# A nanobody against an IS110 family transposase

Target, an IS110 family transposase from Corynebacterium (possibly a single domain): MAYDFVIGMDVGKYFHHACVLDPQGRQVLSKRINQHEGSLRKIFGKFLTSDAEVLVVVDQPNNIGRLTVTVAQAIGADVRYLPGL

Starting nanobody, numbered sequentially along the chain: EVKLVESGGGLVQPGGSLRLSCAASGSNVTIEDMGWYRQTPGKQRDLVADIEDDGSLIYGDSVKGRFTISRDNTKNTVYLQMNSLKPEDTAVYYCYGWVDGEGFYWGQGTQVTVSS

Predicted starting complex, target first:
């Protein structure tokens, strides 16, 4: 499946690092994001339009990553776990 | 409640320039990120440019080097300077802004047509 944006999330207890890639694999944003639902909705939502396909890749699917996964799924992004990391 | 009003669209020849403006009104709340999308008939809506509340900038690949986003926080206004316009830039341009606790607000759009 081809994605218009891929958002890589290095999740942490207090904040996350988000890296957004365009279809050519170029970095369009790299930003620290607080562990807060509103902050997550903002970053994901600006790349998720009615026609855009967005993949959120999370490095930890456990309790630390749960808010990130929950928000991404709630707004309609695909979510994948980065295995073996 | 925030209302966003775009202006500055129109018809321009290839190689020309336009400056879009988007003014936010009817609110005392802080508008964090502001930006622009565009919609070409029959195609996906593209993220054109975004200016973050910390000043970080995002540009779509097809407009990098030609378009410049800026904002005036004292007027809650975002601008898009569009230079070296091409026929493929023809689209309806939509302004947006994010308000914490409320979400995204969107303008009604302004038509930009680049035609030889």
């Amino acid at each position: 499946m081809a994605y218009d944006f891929v958002i890589g999330m290095d999740v942490g207890k207090y904040f996350h690092h988000a890296c957004v890639l365009d279809p050519q694999g170029r970095q369009v944003l790299s930003k620290r994001i607080n562990q807060h639902e509103g902050s997550l909705r903002k970053i994901f939502g600006k790349f998720l339009t009615s026609d855009a396909e967005v993949l959120v890749v999370v490095d930890q699917p456990n309790n630390i990553g749960r808010l990130t996964v929950t928000v991404a799924q709630a707004i309609g992004a695909d979510v994948r776990y980065l295995p073996g990391l | 409640e925030v209302k966003l009003v775009e202006s500055g669209g129109g018809l321009v020849q290839p190689g020309g320039s336009l400056r879009l403006s988007c003014a936010a009104s009817g609110s005392n709340v802080t508008i964090e990120d502001m930006g622009w999308y565009r919609q070409t008939p029959g195609k996906q809506r593209d993220l054109v440019a975004d200016i973050e509340d910390d000043g970080s900038l995002i540009y779509g690949d097809s407009v990098k080097g030609r378009f410049t986003i800026s904002r005036d926080n004292t007027k809650n206004t975002v601008y898009l300077q569009m230079n070296s316009l091409k026929p493929e830039d023809t689209a309806v341009y939509y302004c947006y802004g994010w308000v914490d606790g409320e979400g995204f607000y969107w303008g009604q759009g302004t038509q930009v047509t680049v035609s030889s």

All structures here are generated by a model, and all effects on binding are predicted by scoring them rather than measured.

## CDR1 and target K42

The first variant, E32W, replaces a CDR1 glutamate that forms a salt bridge with target K42. It ranks worse than the starting design, which remains the parent. The model cannot place it reliably on the target. Tryptophan has no charge to offer the lysine, so the lost ion pair is a likely cause, though added bulk may also matter.

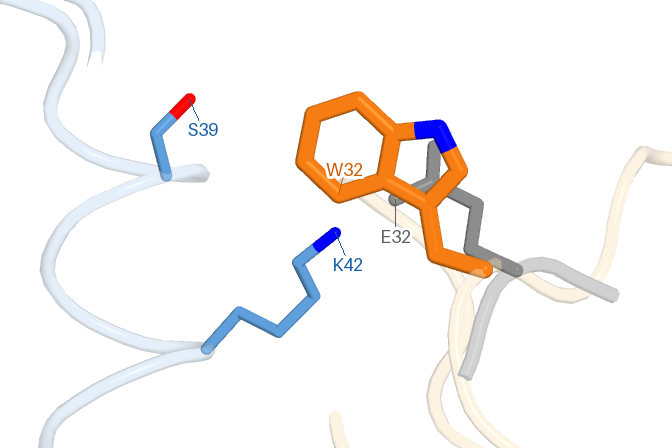
E32W laid onto the parent's pose, with the old side chain gray, the new one orange, and target S39 and K42 blue. In every panel, a dashed line is a polar contact in that particular model; the description keeps to bonds found in a majority of the models.

## CDR2 and CDR3 across the strand and helix

I58L+F104Y alters two loops. In CDR2, I58 rests against L29 on a target strand, while in CDR3, F104 lies over G45 and K46 on a target helix. Predicted binding is greatly improved, and this variant becomes the parent. L58 reaches target V28 and F47 as well as L29. Y104 keeps the helix contacts, adds K42, and hydrogen-bonds to the K42 backbone. Elsewhere, binder Q39 gains a hydrogen bond to target D51, and binder D33 stops packing against K46. Broader hydrophobic contact and the new hydroxyl could both help, and their shares cannot be separated.

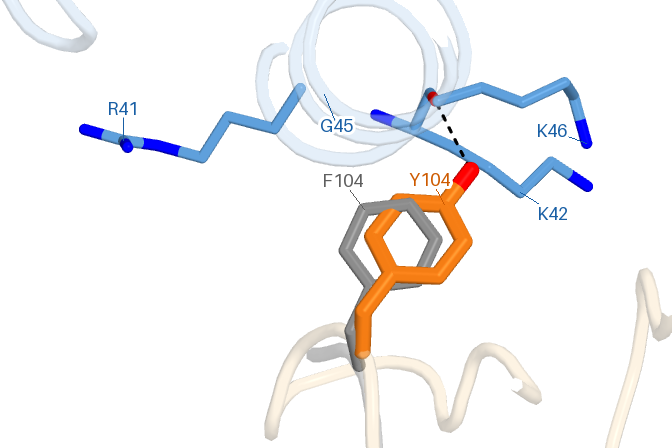
F104Y with target R41, K42, G45 and K46.

E52M removes a CDR2 glutamate that pairs with target K31 and K46. The change is predicted to improve binding and is carried forward. M52 lies against target L29 and K31, while the bond from binder Q39 to target D51 disappears. A lysine has a long hydrocarbon stem beneath its charge, and methionine probably gains by covering this along with the leucine. Other binder carboxylates still serve K46, which may make the glutamate expendable.

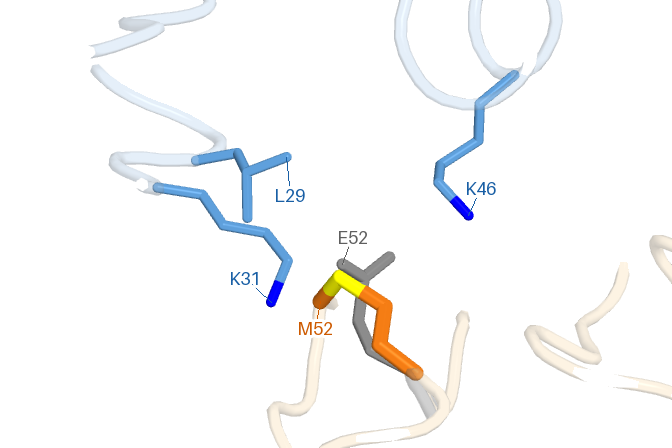
E52M with target L29, K31 and K46.

In T30I+W98F, the CDR1 threonine has no steady contact with the target, whereas the CDR3 tryptophan sits against target G38, R41 and K42. This variant is superior by the score and takes over as parent. I30 also makes no lasting contact, and F98 retains R41 and K42 but leaves G38. Binder Y104 gains a hydrogen bond to the K46 backbone, while binder L58 loses target F47. The smaller ring may let CDR3 settle better on the helix, although an indirect effect of I30 cannot be excluded.

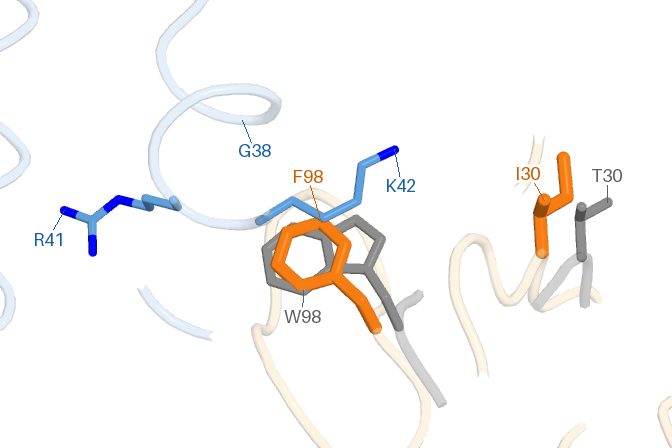
W98F and T30I with target G38, R41 and K42.

## The CDR3 rings and position 58

Y104I replaces the tyrosine that covers target K42, G45 and K46 and hydrogen-bonds to the backbone of both lysines. The variant is far less likely to bind, by the model, and is set aside. No dependable pose emerges. Glycine leaves a flat spot on a helix where a ring can lie close, and branched isoleucine presumably supplies neither that fit nor the hydrogen bonds.

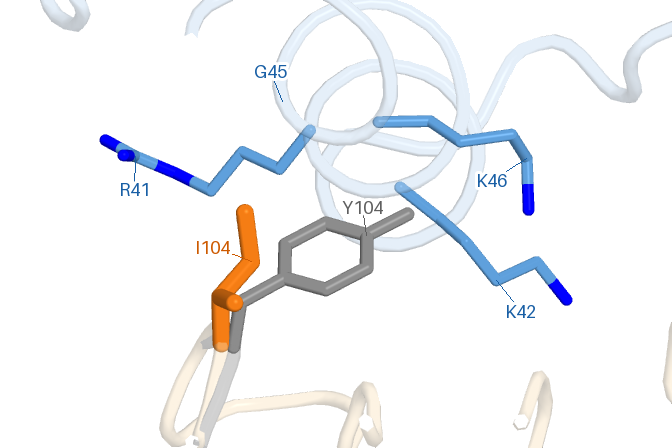
Y104I laid onto the parent's pose, with target R41, K42, G45 and K46.

F98I+D100E changes two CDR3 residues: F98 leans on target R41 and K42, and D100 only grazes H36 and G38. The pair ranks far worse than the parent. I98 keeps K42 but loses R41, and E100 just brushes H36. Contacts shift farther away too. Binder M52 gains K46, binder L58 trades L29 for target F47, binder L47 loses F47, and binder Q44 loses its hydrogen bond to target D4. Removing the ring may unsettle the whole pose, but the glutamate could share responsibility.

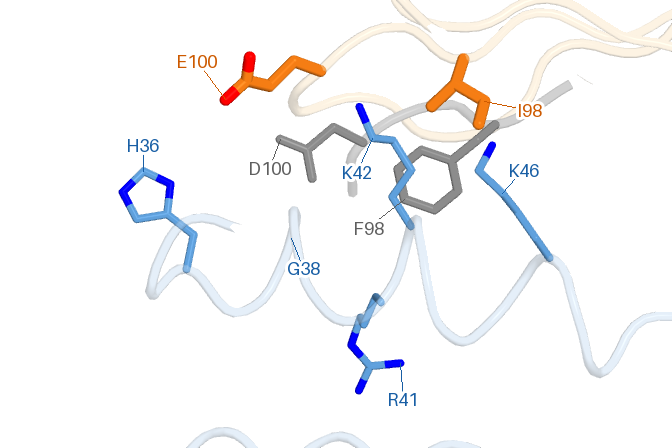
F98I and D100E with target H36, G38, R41, K42 and K46.

L58F puts a ring in place of the CDR2 leucine that contacts target V28 and L29. Predicted binding is sharply reduced, so the leucine stays. F58 touches only V28, and binder Y104 loses its bond to the K46 backbone. The larger, stiffer side chain seems to fit the strand poorly and may shift the nanobody enough to disturb CDR3.

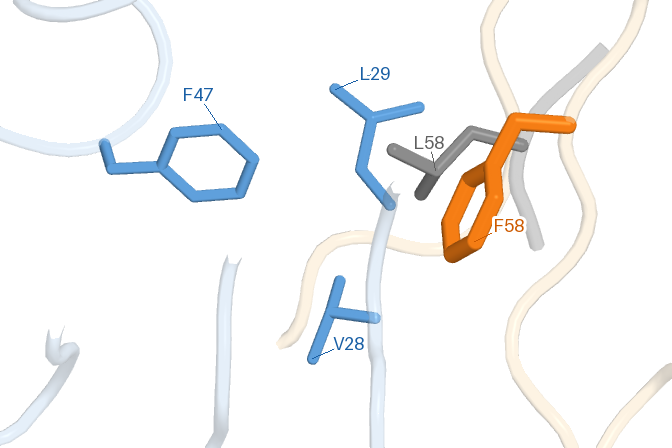
L58F with target V28, L29 and F47.

Y104L offers leucine in place of the tyrosine lying along target K42, G45 and K46. This variant is greatly inferior by the score, and its position on the target is uncertain. As with isoleucine, hydrophobicity alone appears unable to replace a flat ring with a polar tip.

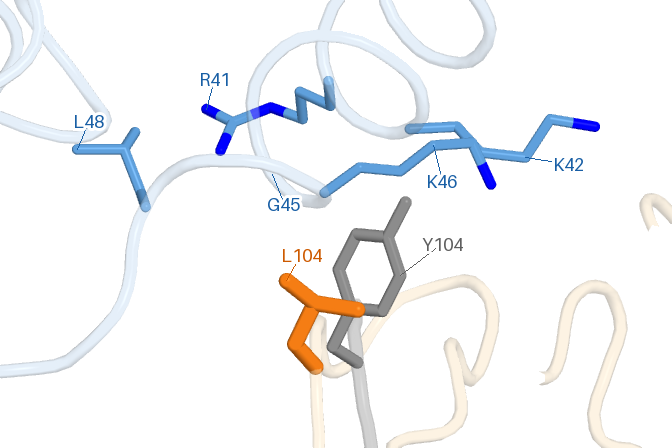
Y104L with target R41, K42, G45, K46 and L48.

L58W+Y104F enlarges the residue against target V28 and L29 and strips the hydroxyl from the tyrosine bonded to the helix backbone. Together the changes are predicted to impair binding severely. W58 hydrogen-bonds to the V28 backbone but gives up the leucine's packing. F104 still covers K42, G45 and K46, without the hydrogen bonds. Binder D33 regains packing against K46, while binder M52 loses L29 and binder Q44 loses its bond to the target D51 backbone. Either change could be costly, since each removes interactions the parent has.

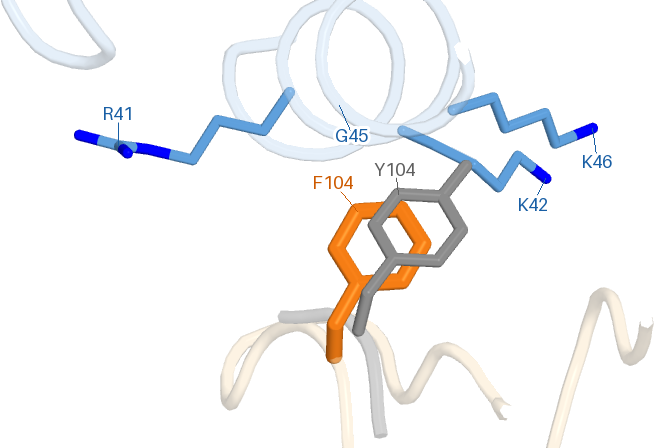
Y104F with target R41, K42, G45 and K46.

## CDR2, position 104 and the target lysines

D50T+Y104E alters two neighbors of target K46. In CDR2, D50 lies against this lysine and forms a salt bridge with it, while Y104 bonds to its backbone. The variant ranks far below the parent, and the model finds no convincing arrangement for it. Net charge is preserved, which suggests that a carboxylate at 104 cannot make up for losing both the original ion pair and the ring.

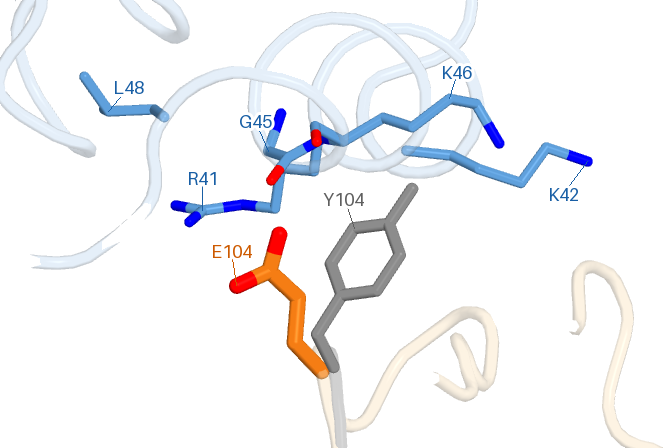
Y104E laid onto the parent's pose, with target R41, K42, G45, K46 and L48.

D50W+D54F places aromatics where CDR2 aspartates pair with target K46 and K31, respectively. By the model, binding becomes much less likely, and no trustworthy complex results. Rings can associate with lysines, but here they probably add crowding while depriving the positive charges of these partners. The individual costs are unknown.

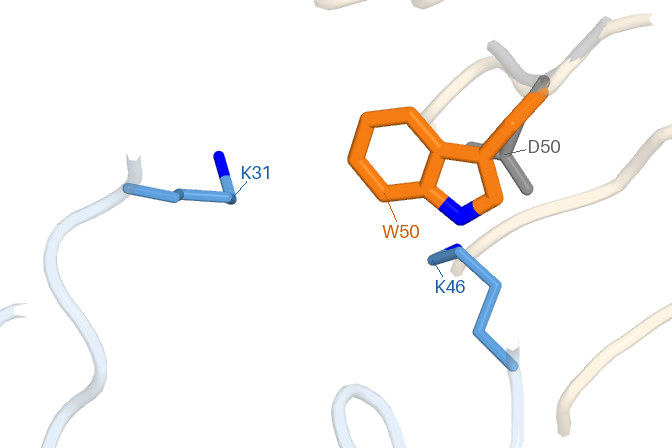
D50W laid onto the parent's pose, with target K31 and K46.

M52Y+D54E replaces the methionine against target L29 and K31 and lengthens the aspartate paired with K31. Predicted binding falls steeply, with no well-defined pose. Since the charge is retained, shape is the likelier problem: tyrosine may be too bulky, or glutamate may carry its carboxylate too far.

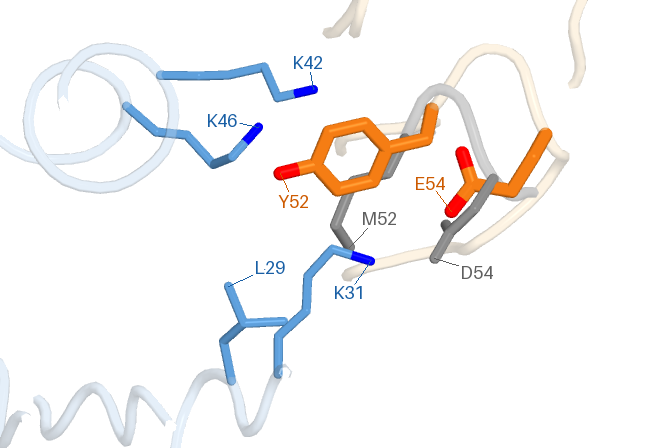
M52Y and D54E laid onto the parent's pose, with target L29, K31, K42 and K46.

D50M changes only the aspartate that packs and pairs with target K46. It proves far inferior by the score, and the model cannot settle on a placement. Methionine helps at 52, but position 50 appears to need its negative charge, a reading consistent with the threonine and tryptophan variants.

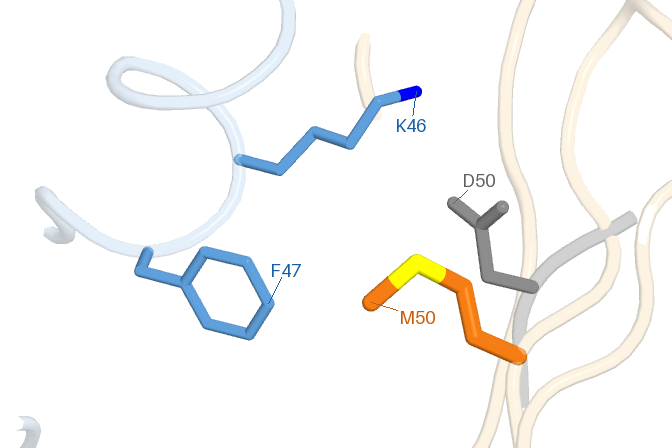
D50M with target K46 and F47.

M52L+Y104W puts a shorter, branched residue at the contact with target L29 and K31, and a larger ring at the contact with K42, G45 and K46. The combination ranks much worse and leaves the binding geometry unresolved. Leucine may lack methionine's reach, and tryptophan cannot put a hydrogen-bond donor where tyrosine does, but neither change is tested alone.

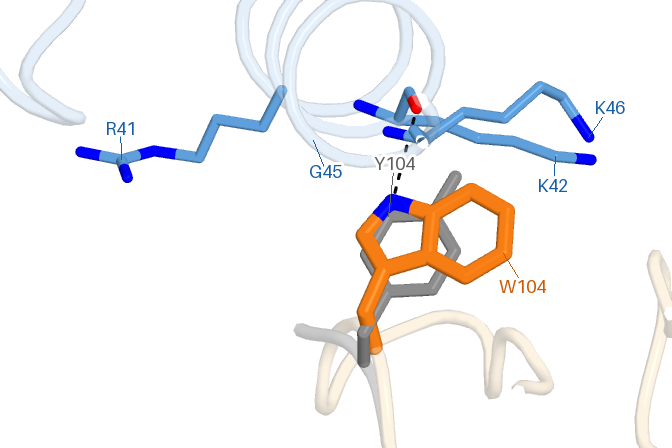
Y104W with target R41, K42, G45 and K46.

Y104M substitutes a flexible chain for the tyrosine bonded to the backbone of target K42 and K46. A large loss of binding is predicted, and the pose is again doubtful. Flexibility apparently does no more than branching to compensate for the missing ring and hydroxyl.

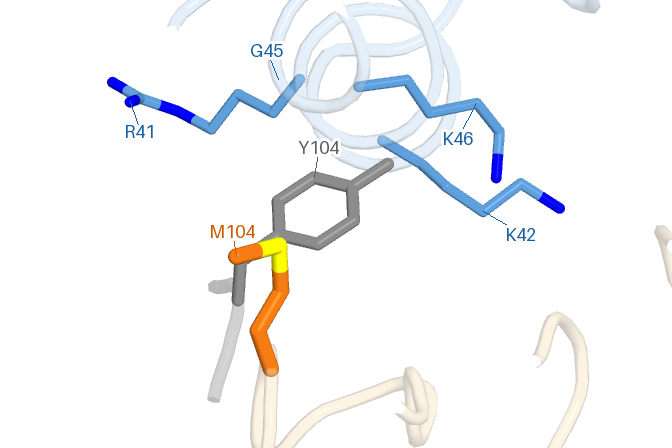
Y104M with target R41, K42, G45 and K46.

## The aspartates facing target K42

D53L+D100H removes a CDR2 salt bridge to target K42 and replaces the CDR3 aspartate that skims H36 and G38. Predicted binding is reduced, and the parent is kept. L53 makes only glancing contact with K42, as does H100 with H36, and binder F98 loses target R41. The lost salt bridge is the most evident explanation, though the histidine may contribute.

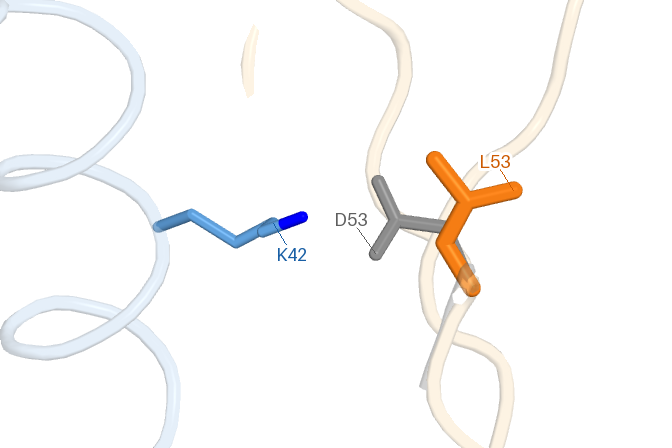
D53L with target K42.

D33Q neutralizes and lengthens a CDR1 aspartate that lies against target K42 and forms salt bridges with both K42 and K46. The variant is far less likely to bind, by the model, which gives it no reliable pose. An amide can still hydrogen-bond, so the result suggests that this site needs the full charge, the shorter side chain, or both.

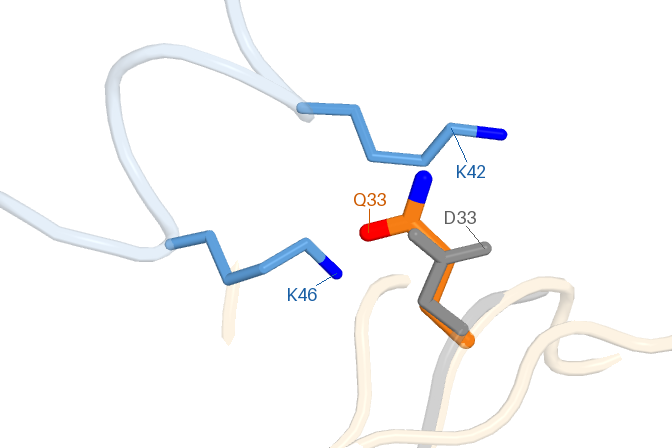
D33Q laid onto the parent's pose, with target K42 and K46.

## What this target wants

The best design carries T30I+E52M+I58L+W98F+Y104Y's parent change F104Y. It ranks far better than the starting nanobody, and its interface is predicted with confidence.

Final sequence: EVKLVESGGGLVQPGGSLRLSCAASGSNVIIEDMGWYRQTPGKQRDLVADIMDDGSLLYGDSVKGRFTISRDNTKNTVYLQMNSLKPEDTAVYYCYGFVDGEGYYWGQGTQVTVSS

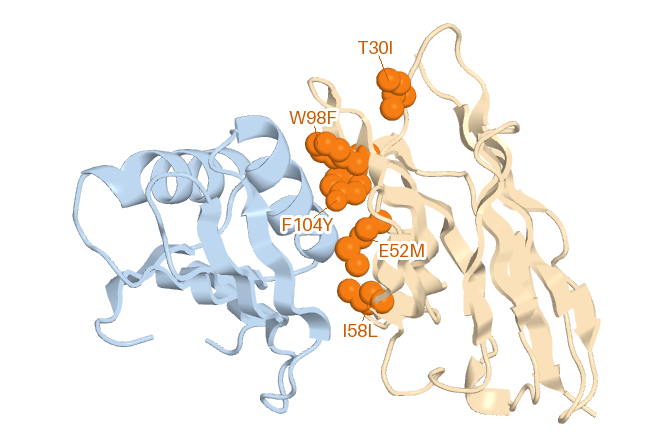
The final complex, with the target pale blue, the binder pale orange, and side chains that differ from the start as orange spheres.

The predictions favor carboxylates facing the target's lysines: binder E32 and D53 toward K42, D50 toward K46, D33 toward both, and D54 toward K31. The evidence is most direct for 32, 33 and 50, each changed alone.

Along the target helix, they favor tyrosine at binder position 104, with its ring over G45 and its hydroxyl available to the backbone, and phenylalanine at 98 against R41 and K42. On the strand, they favor nonaromatic hydrophobic residues: methionine at 52 against L29 and K31, and leucine at 58 against V28 and L29.

The framework adds contacts that no variant tests directly. Binder Y37 meets target K46 and T49, Q44 meets D4 and D51, L47 meets F47, D61 meets R26, and W106 meets T49.

The predictions argue against aliphatic residues at 104, rings at 58, and neutralizing the acids around K42 and K46. Position 52 is the exception, where giving up salt bridges for hydrophobic contact is predicted to improve binding.